# Reshaping a nanobody against a DUF1904 domain-containing protein

The nanobody covers a helical surface of its target, a DUF1904 domain-containing protein. One stretch offers a histidine, a proline and several charged side chains; another presents a tyrosine and a threonine between a lysine and an aspartate. All structures and outcomes here are computed, and none has been checked in the laboratory.

Target: MPHIVFRGITTEQLKHISKPLVEELAEICECGTDNFTLELPSSTFVFNGEEIEAFPLIEVKWFERGQEIRNRFAKAITTYVMDFGLPEVEVVFTVFTESAYYINGKHCAS

Starting nanobody: QVQLVESGGGLVQAEGSLRLSCLVSGDVSGIYWMGWYRQAPGKQREFVARIFDSGNLDYADSVRGRFTISKDNSKKTLYLQMGSLQPEDTAVYYCRLVALETYWGQGTQVTVSS

The predicted pose of the binder on its target:
């Protein structure tokens, strides 16, 4: 159930890569492509009191799969996003706790 | 119908070179990238190299500096120049094309003798 939040790219860029990227990520995780959610929120970047240009910052929210899988995930995302000609792409991982994740009022730990 | 046909495989001595080709037949639009994978006996298929439609390149660490991927759009052909070959490079090499659909070739055998 990876939830991937993209910042610093356009809607058209995300739409363009979404299918091949999710297919590759699903191969890495050995799961179905229907397990992935991609989100592009509206965001404003602020530095030193001023609005600045957004940079590519991608957050992967997931259940932990170990360092080897994480490395391959990060490399795949970075490769597809850098292909837009972006010189730097940041990818960060946030791990779900099963007992803190609820579907229809039931947590995933049981 | 889209088909990928690999050629150029064979037997080569260690430290030798080979050039693989992949001919694309049929009409394909919206190509994201083309690349090479390989599978040694008893192992999972692994990524080797790819070239994005933009021209950007991505290599597996195990082949970086020894292999060079390229394409010739006028000939609809993808290439893999393999140098400094080692016995560990022995595998069936597969061409892959990723567009709206994903396509695989039949594979070509590369055998590197010591």
């Amino acid at each position: 159930m990876p939830h991937i939040v993209f910042r610093g790219i356009t809607t058209e860029q995300l739409k363009h890569i979404s299918k091949p990227l999710v297919e590759e990520l699903a191969e890495i995780c050995e799961c179905g492509t229907d397990n992935f959610t991609l989100e592009l929120p509206s965001s404003t970047f602020v530095f030193n009191g001023e609005e600045i240009e957004a940079f590519p910052l991608i957050e992967v929210k997931w259940f932990e799969r170990g360092q080897e899988i994480r490395n391959r995930f990060a490399k795949a995302i970075t490769t597809y996003v850098m292909d837009f000609g972006l010189p730097e792409v940041e990818v960060v991982f946030t791990v779900f706790t099963e007992s803190a994740y609820y579907i229809n009022g039931k947590h995933c730990a049981s | 119908q889209v088909q990928l046909v690999e050629s150029g495989g064979g037997l080569v001595q260690a430290e030798g070179s080979l050039r693989l080709s992949c001919l694309v037949s049929g009409d394909v639009s919206g190509i994201y990238w083309m690349g090479w994978y390989r599978q040694a006996p008893g192992k999972q298929r692994e990524f080797v190299a790819r070239i994005f439609d933009s021209g950007n390149l991505d290599y597996a660490d195990s082949v970086r500096g020894r292999f060079t991927i390229s394409k010739d759009n006028s000939k609809k052909t993808l290439y893999l120049q393999m140098g400094s070959l080692q016995p560990e490079d022995t595998a069936v090499y597969y061409c892959r094309l990723v567009a709206l659909e994903t396509y695989w070739g039949q594979g070509t055998q590369v055998t590197v003798s010591s």

Numbering is sequential along each chain, with no antibody scheme applied. Every substitution is in the binder, and each round is compared with the best design so far.

## 1. Y32R/D58N

This pair is computed to be highly unfavorable, and the binder loses its well-defined placement. In CDR1, Y32 rests against target H16 and P20 and hydrogen-bonds to the H16 backbone. In CDR2, D58 forms a salt bridge with target K75. Removing either the ring or the negative charge could be responsible.

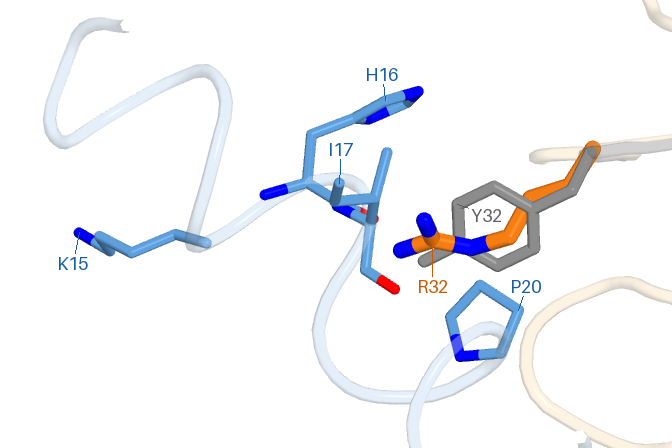
Y32R is overlaid on the earlier pose near target H16 and P20, with the old side chain gray, the new one orange and target residues blue. In every panel, a dashed line is a polar contact in that particular model; a bond that most other predictions lack is treated as absent in the text.

## 2. Y32A/F52H

The variant ranks far lower, with no reliable binding geometry. Alanine strips away the ring at 32, while histidine makes CDR2 position 52 more polar where phenylalanine lay against target T79, Y80 and D83.

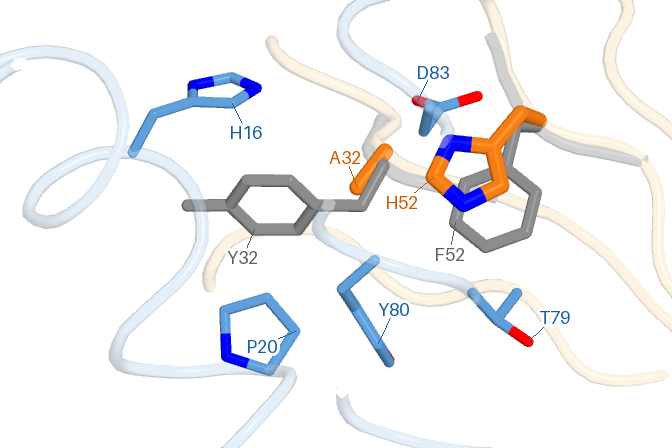
Y32A/F52H is overlaid on the earlier pose beside target H16, P20, T79, Y80 and D83.

## 3. W33R/S54N

By the score this design is greatly inferior, and its position is uncertain. W33 in CDR1 both packs against and hydrogen-bonds to target Y80, and flexible arginine may be a poor stand-in for its broad ring. S54N also alters a CDR2 hydrogen-bond partner of target D83.

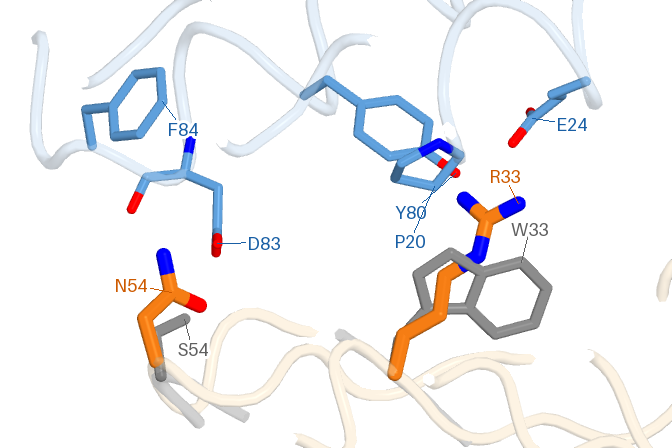
W33R/S54N is overlaid on the earlier pose near target Y80 and D83.

## 4. R50Y/F52Y/R96H

Together these rank much lower and yield no convincing complex. R50 in CDR2 and R96 in CDR3 form salt bridges with target E24 and E27, respectively, and neither replacement carries a dependable positive charge. F52Y also adds a hydroxyl to a packed ring.

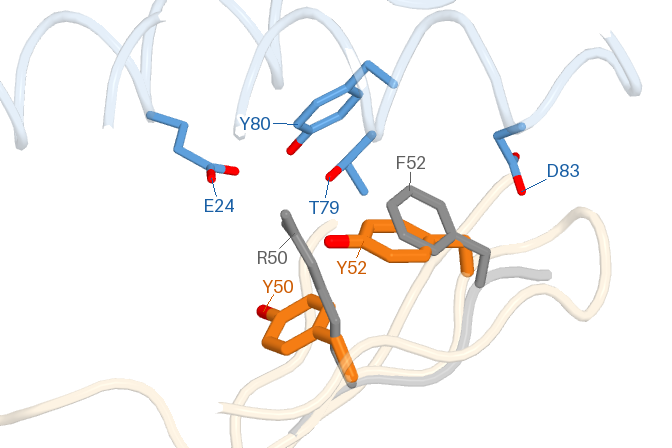
R50Y and F52Y are overlaid on the earlier pose by target E24, T79, Y80 and D83.

## 5. N56T/Y59D

This CDR2 pair ranks higher and becomes the best design so far. T56 keeps asparagine's hydrogen bond to target D83 and adds packing against it. Y59 only grazed target K75, whereas D59 hydrogen-bonds to it through the backbone. A negative charge may also suit the nearby lysine, though either substitution could supply the gain.

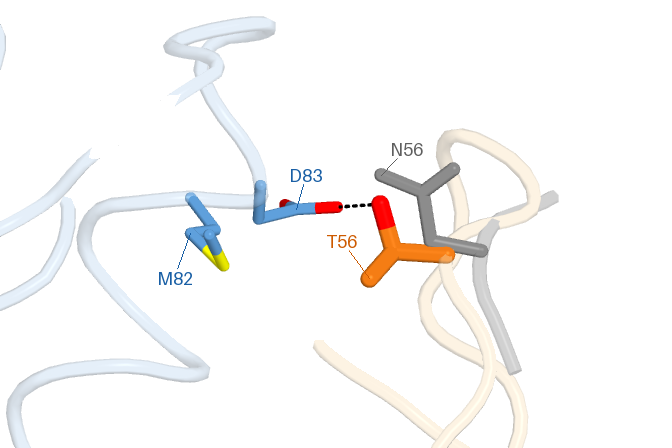
N56T is shown beside target M82 and D83.

## 6. F52R/D58Q

The result is strongly unfavorable, with no settled pose. Arginine brings charge to the packing site on target T79 and Y80, and neutral glutamine cannot preserve the salt bridge to target K75.

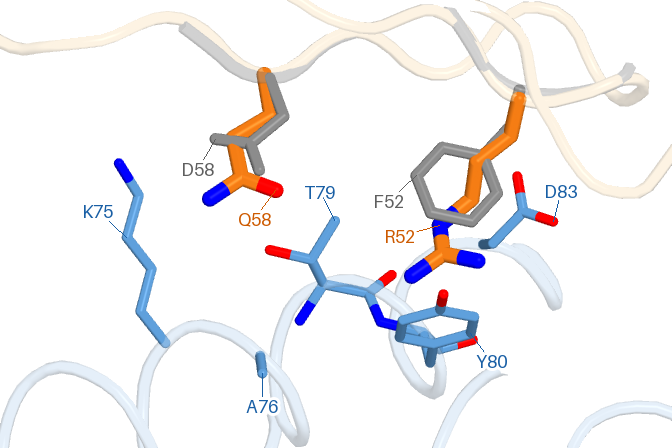
F52R/D58Q is overlaid on the earlier pose near target K75, T79, Y80 and D83.

## 7. F52L/D58M

This variant also ranks far lower and cannot be placed with confidence. Leucine keeps position 52 hydrophobic but changes its shape. Methionine removes the charge facing target K75, so leucine cannot be judged separately.

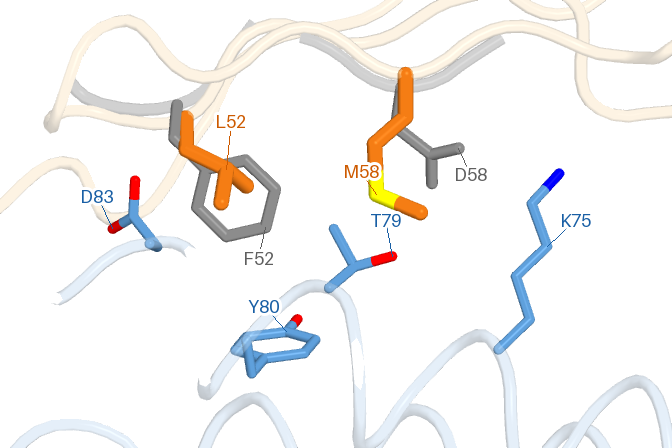
F52L/D58M is overlaid on the earlier pose by target K75, T79, Y80 and D83.

## 8. F52I/D59K

The pair is far inferior by the score, leaving the binding geometry unresolved. Isoleucine branches close to the backbone and may fit poorly against target T79 and Y80. Lysine at 59 could also repel target K75.

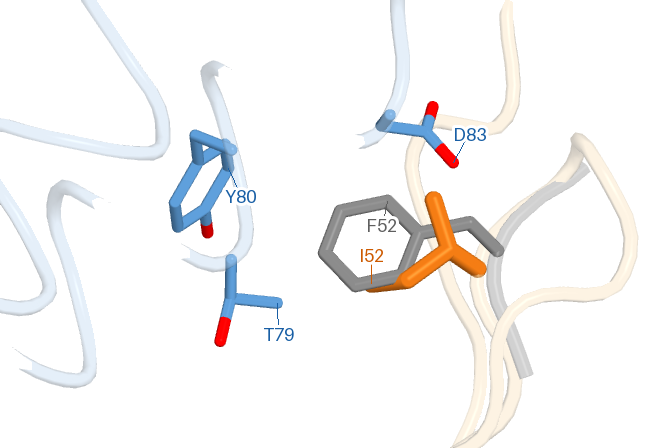
F52I is shown with target T79, Y80 and D83.

## 9. F52M/S54T

These substitutions are computed to be favorable and are carried forward. M52 packs against the same target residues as phenylalanine: T79, Y80 and D83. T54 keeps serine's hydrogen bond to D83, adding packing and backbone-mediated bonds. The backbones of binder D53, G55 and T56 now bond to D83 too.

Meanwhile, binder R96 loses its salt bridge to target E27, and binder L100 its backbone bond to target K19. The closer hold on D83 seems to outweigh these CDR3 losses. Flexible methionine may let the loop settle, but its effect is not isolated.

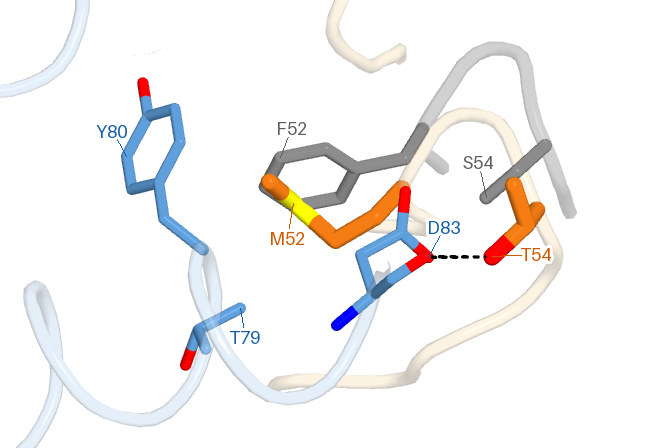
F52M/S54T is shown against target T79, Y80 and D83.

## 10. Y32N/D58N/D59M

The ranking falls sharply, and no trustworthy pose emerges. The ring against target H16 and P20 disappears along with both negative charges near target K75, so the cause cannot be assigned.

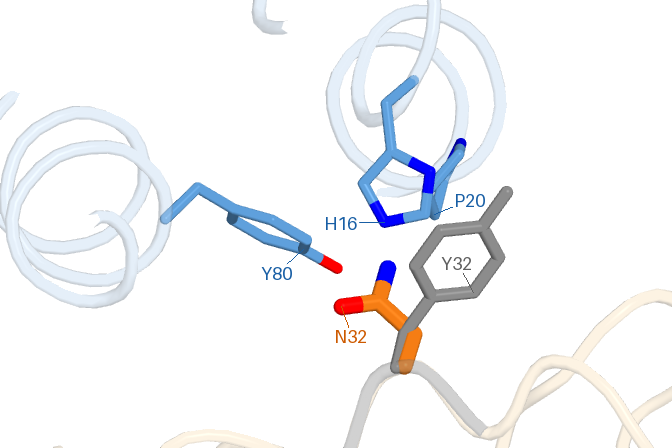
Y32N is overlaid on the earlier pose near target H16, P20 and Y80.

## 11. D53N/L100E

The ranking is essentially unchanged, and the pair is not kept. CDR2 position 53 bonds to target D83 through its backbone, which asparagine does just as aspartate did. In CDR3, L100 had no stable contact, and E100 only brushes target K19.

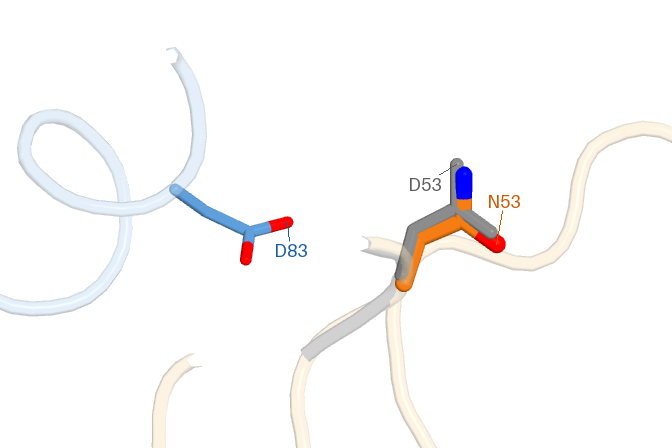
D53N is shown next to target D83.

## 12. T56R/D58F

This combination is computed to be very unfavorable, without a dependable pose. Arginine might seem a natural partner for target D83, but it replaces a compact threonine already bonded and packed there. Phenylalanine simultaneously removes the salt bridge to target K75.

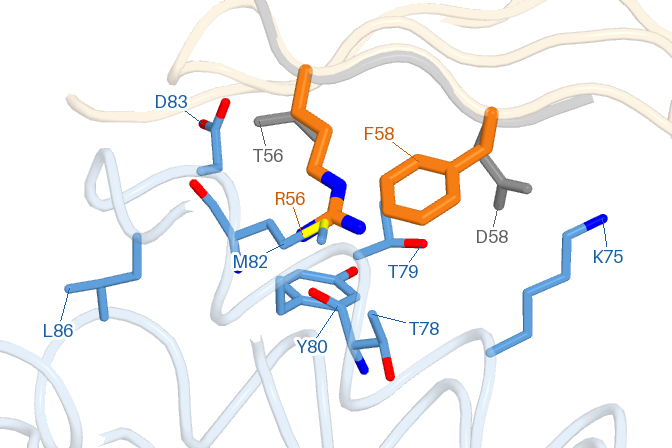
T56R/D58F is overlaid on the earlier pose near target K75, T79, M82 and D83.

## 13. Y32M/D59Q

The design ranks much lower, and its placement becomes doubtful. Methionine lacks the flat ring that lay on target H16 and P20. Glutamine removes a charge near target K75, although the bond from position 59 used the backbone.

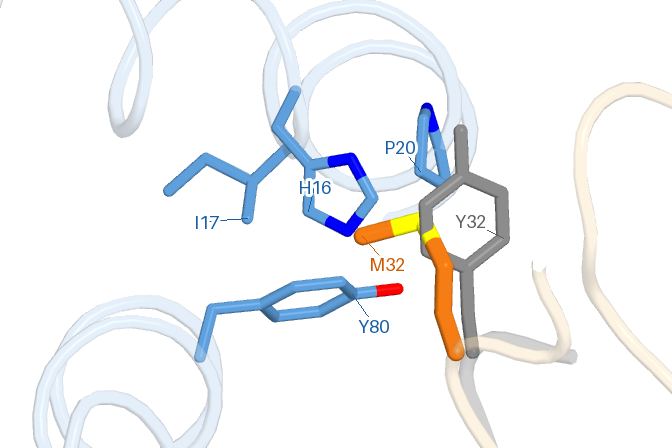
Y32M is shown near target H16, I17, P20 and Y80.

## 14. D53N/T54A/L100E

Superior by the score, this becomes the best design so far. N53 and E100 behave as in round 11, where they made little difference, so the gain points to T54A, at least in their company. Alanine retains the backbone bond and packing with target D83 while giving up threonine's other hydrogen bonds. The contacts alone do not explain the improvement; a smaller side chain may simply sit more comfortably in the loop.

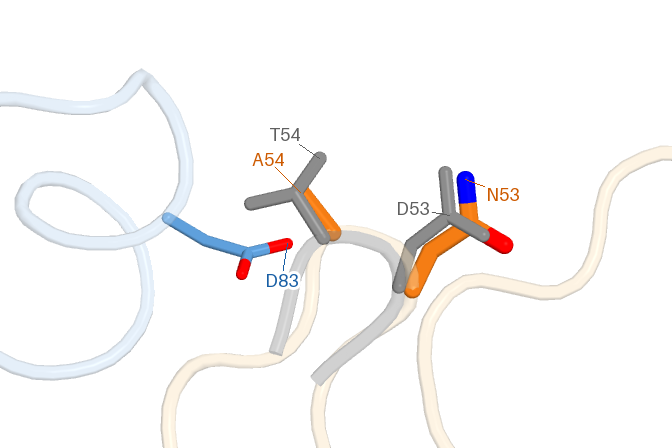
T54A and D53N are shown beside target D83.

## 15. Y32S/A54G

This pair ranks lower. S32 still touches target P20 but loses both the packing and the hydrogen bond with H16. G54 keeps its backbone bond to target D83 but has no methyl group to pack there. A new backbone bond from binder E100 to target K19 evidently does not compensate.

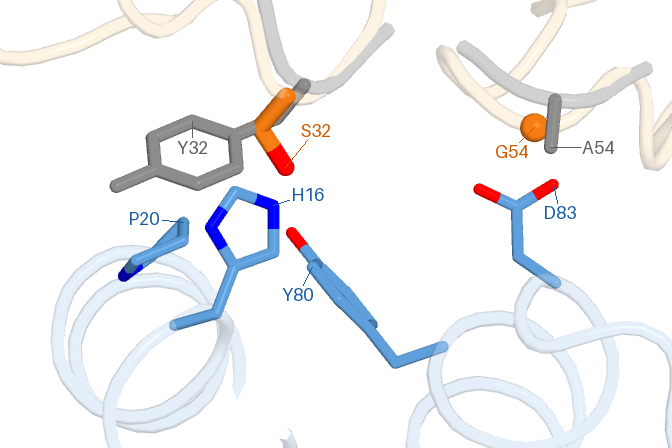
Y32S/A54G is shown with target H16, P20, Y80 and D83.

## 16. N53D/T56S

The outcome is unfavorable, although both positions keep their contacts with target D83. The contact pattern therefore offers no explanation. Threonine's methyl may help shape the loop, or restoring a negative charge near D83 may carry a cost.

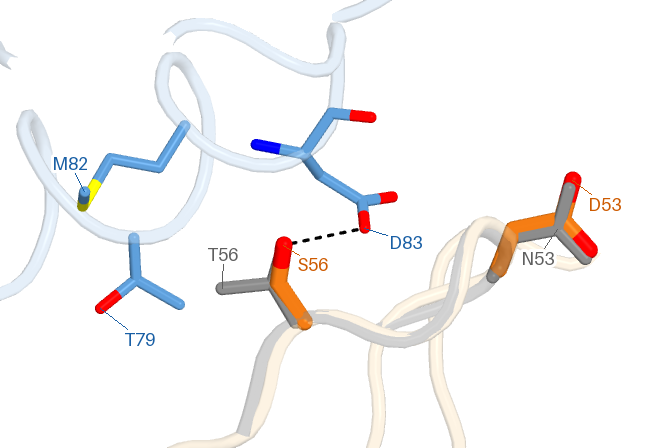
N53D/T56S is shown near target T79, M82 and D83.

## 17. Y32F/N53D

The variant ranks about level and is not adopted. F32 packs on target H16 and P20 without tyrosine's hydrogen bond, suggesting that the ring matters more than the hydroxyl. D53 retains the backbone bond to target D83. Its apparent tolerance here makes T56S the likelier cause of the decline in round 16.

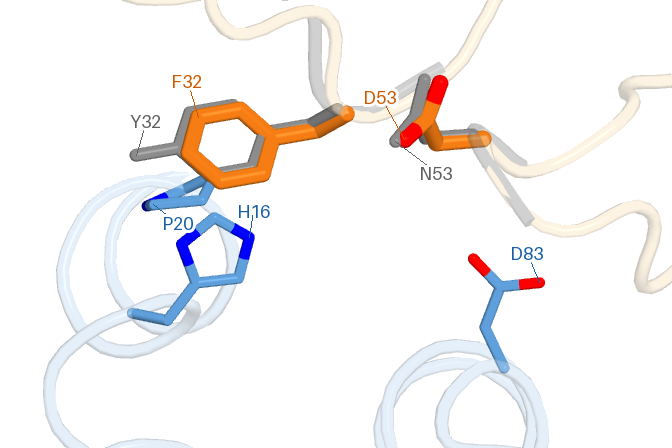
Y32F/N53D is shown with target H16, P20 and D83.

## 18. G55R/R96N

By the score this pair is far inferior, and no clear pose remains. G55 bonds to target D83 through its backbone, and arginine could distort or crowd that part of CDR2. R96 no longer has a steady target contact, but it may support the binder's own structure.

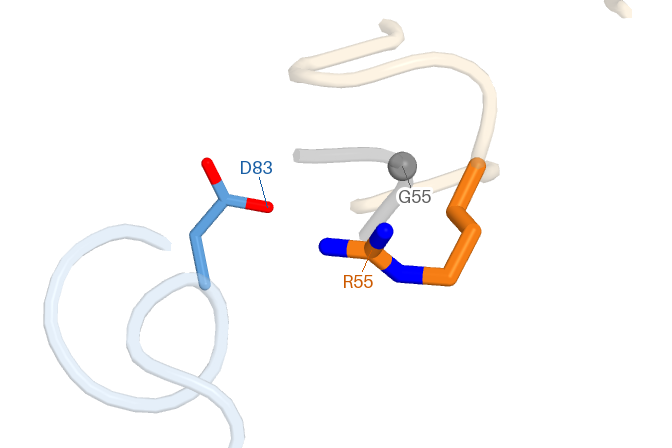
G55R is overlaid on the earlier pose beside target D83.

## What the predictions favor

The best design overall comes from round 14 and carries F52M/D53N/S54A/N56T/Y59D/L100E relative to the start. It ranks far higher than the starting nanobody and has a confidently predicted interface.

Final nanobody: QVQLVESGGGLVQAEGSLRLSCLVSGDVSGIYWMGWYRQAPGKQREFVARIMNAGTLDDADSVRGRFTISKDNSKKTLYLQMGSLQPEDTAVYYCRLVAEETYWGQGTQVTVSS

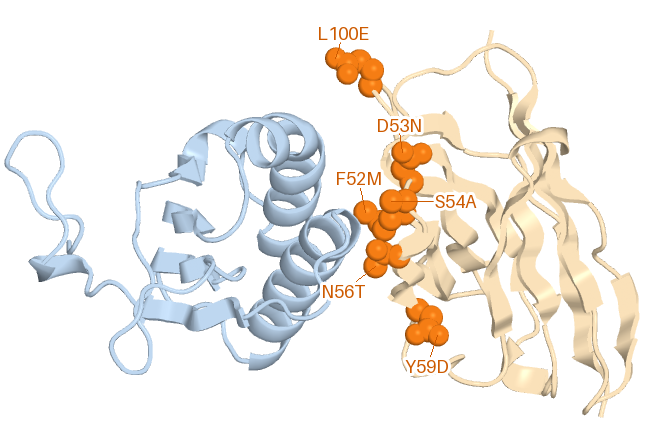
The final complex shows the target in pale blue, the binder in pale orange and side chains that differ from the start as orange spheres.

The predictions favor a compact CDR2 loop gathered around target D83, with hydrogen bonds from the backbone of binder positions 53 to 56. Alanine suits 54, glycine 55 and threonine 56, while 53 accepts asparagine or aspartate. Methionine at 52 packs against target T79 and Y80, though other hydrophobic residues cannot be assumed to serve equally well.

Around this core, the favored binder has an aromatic ring at 32 for target H16 and P20, W33 against target Y80, and R50 paired with target E24. D58 supplies the salt bridge to target K75, with D59 alongside. Steady CDR3 contacts appear dispensable.

The changes to avoid are removing the ring at 32, neutralizing D58, and placing long side chains at 55 or 56. These cautions are inferences from combined substitutions, but every variant with such a change ranks lower.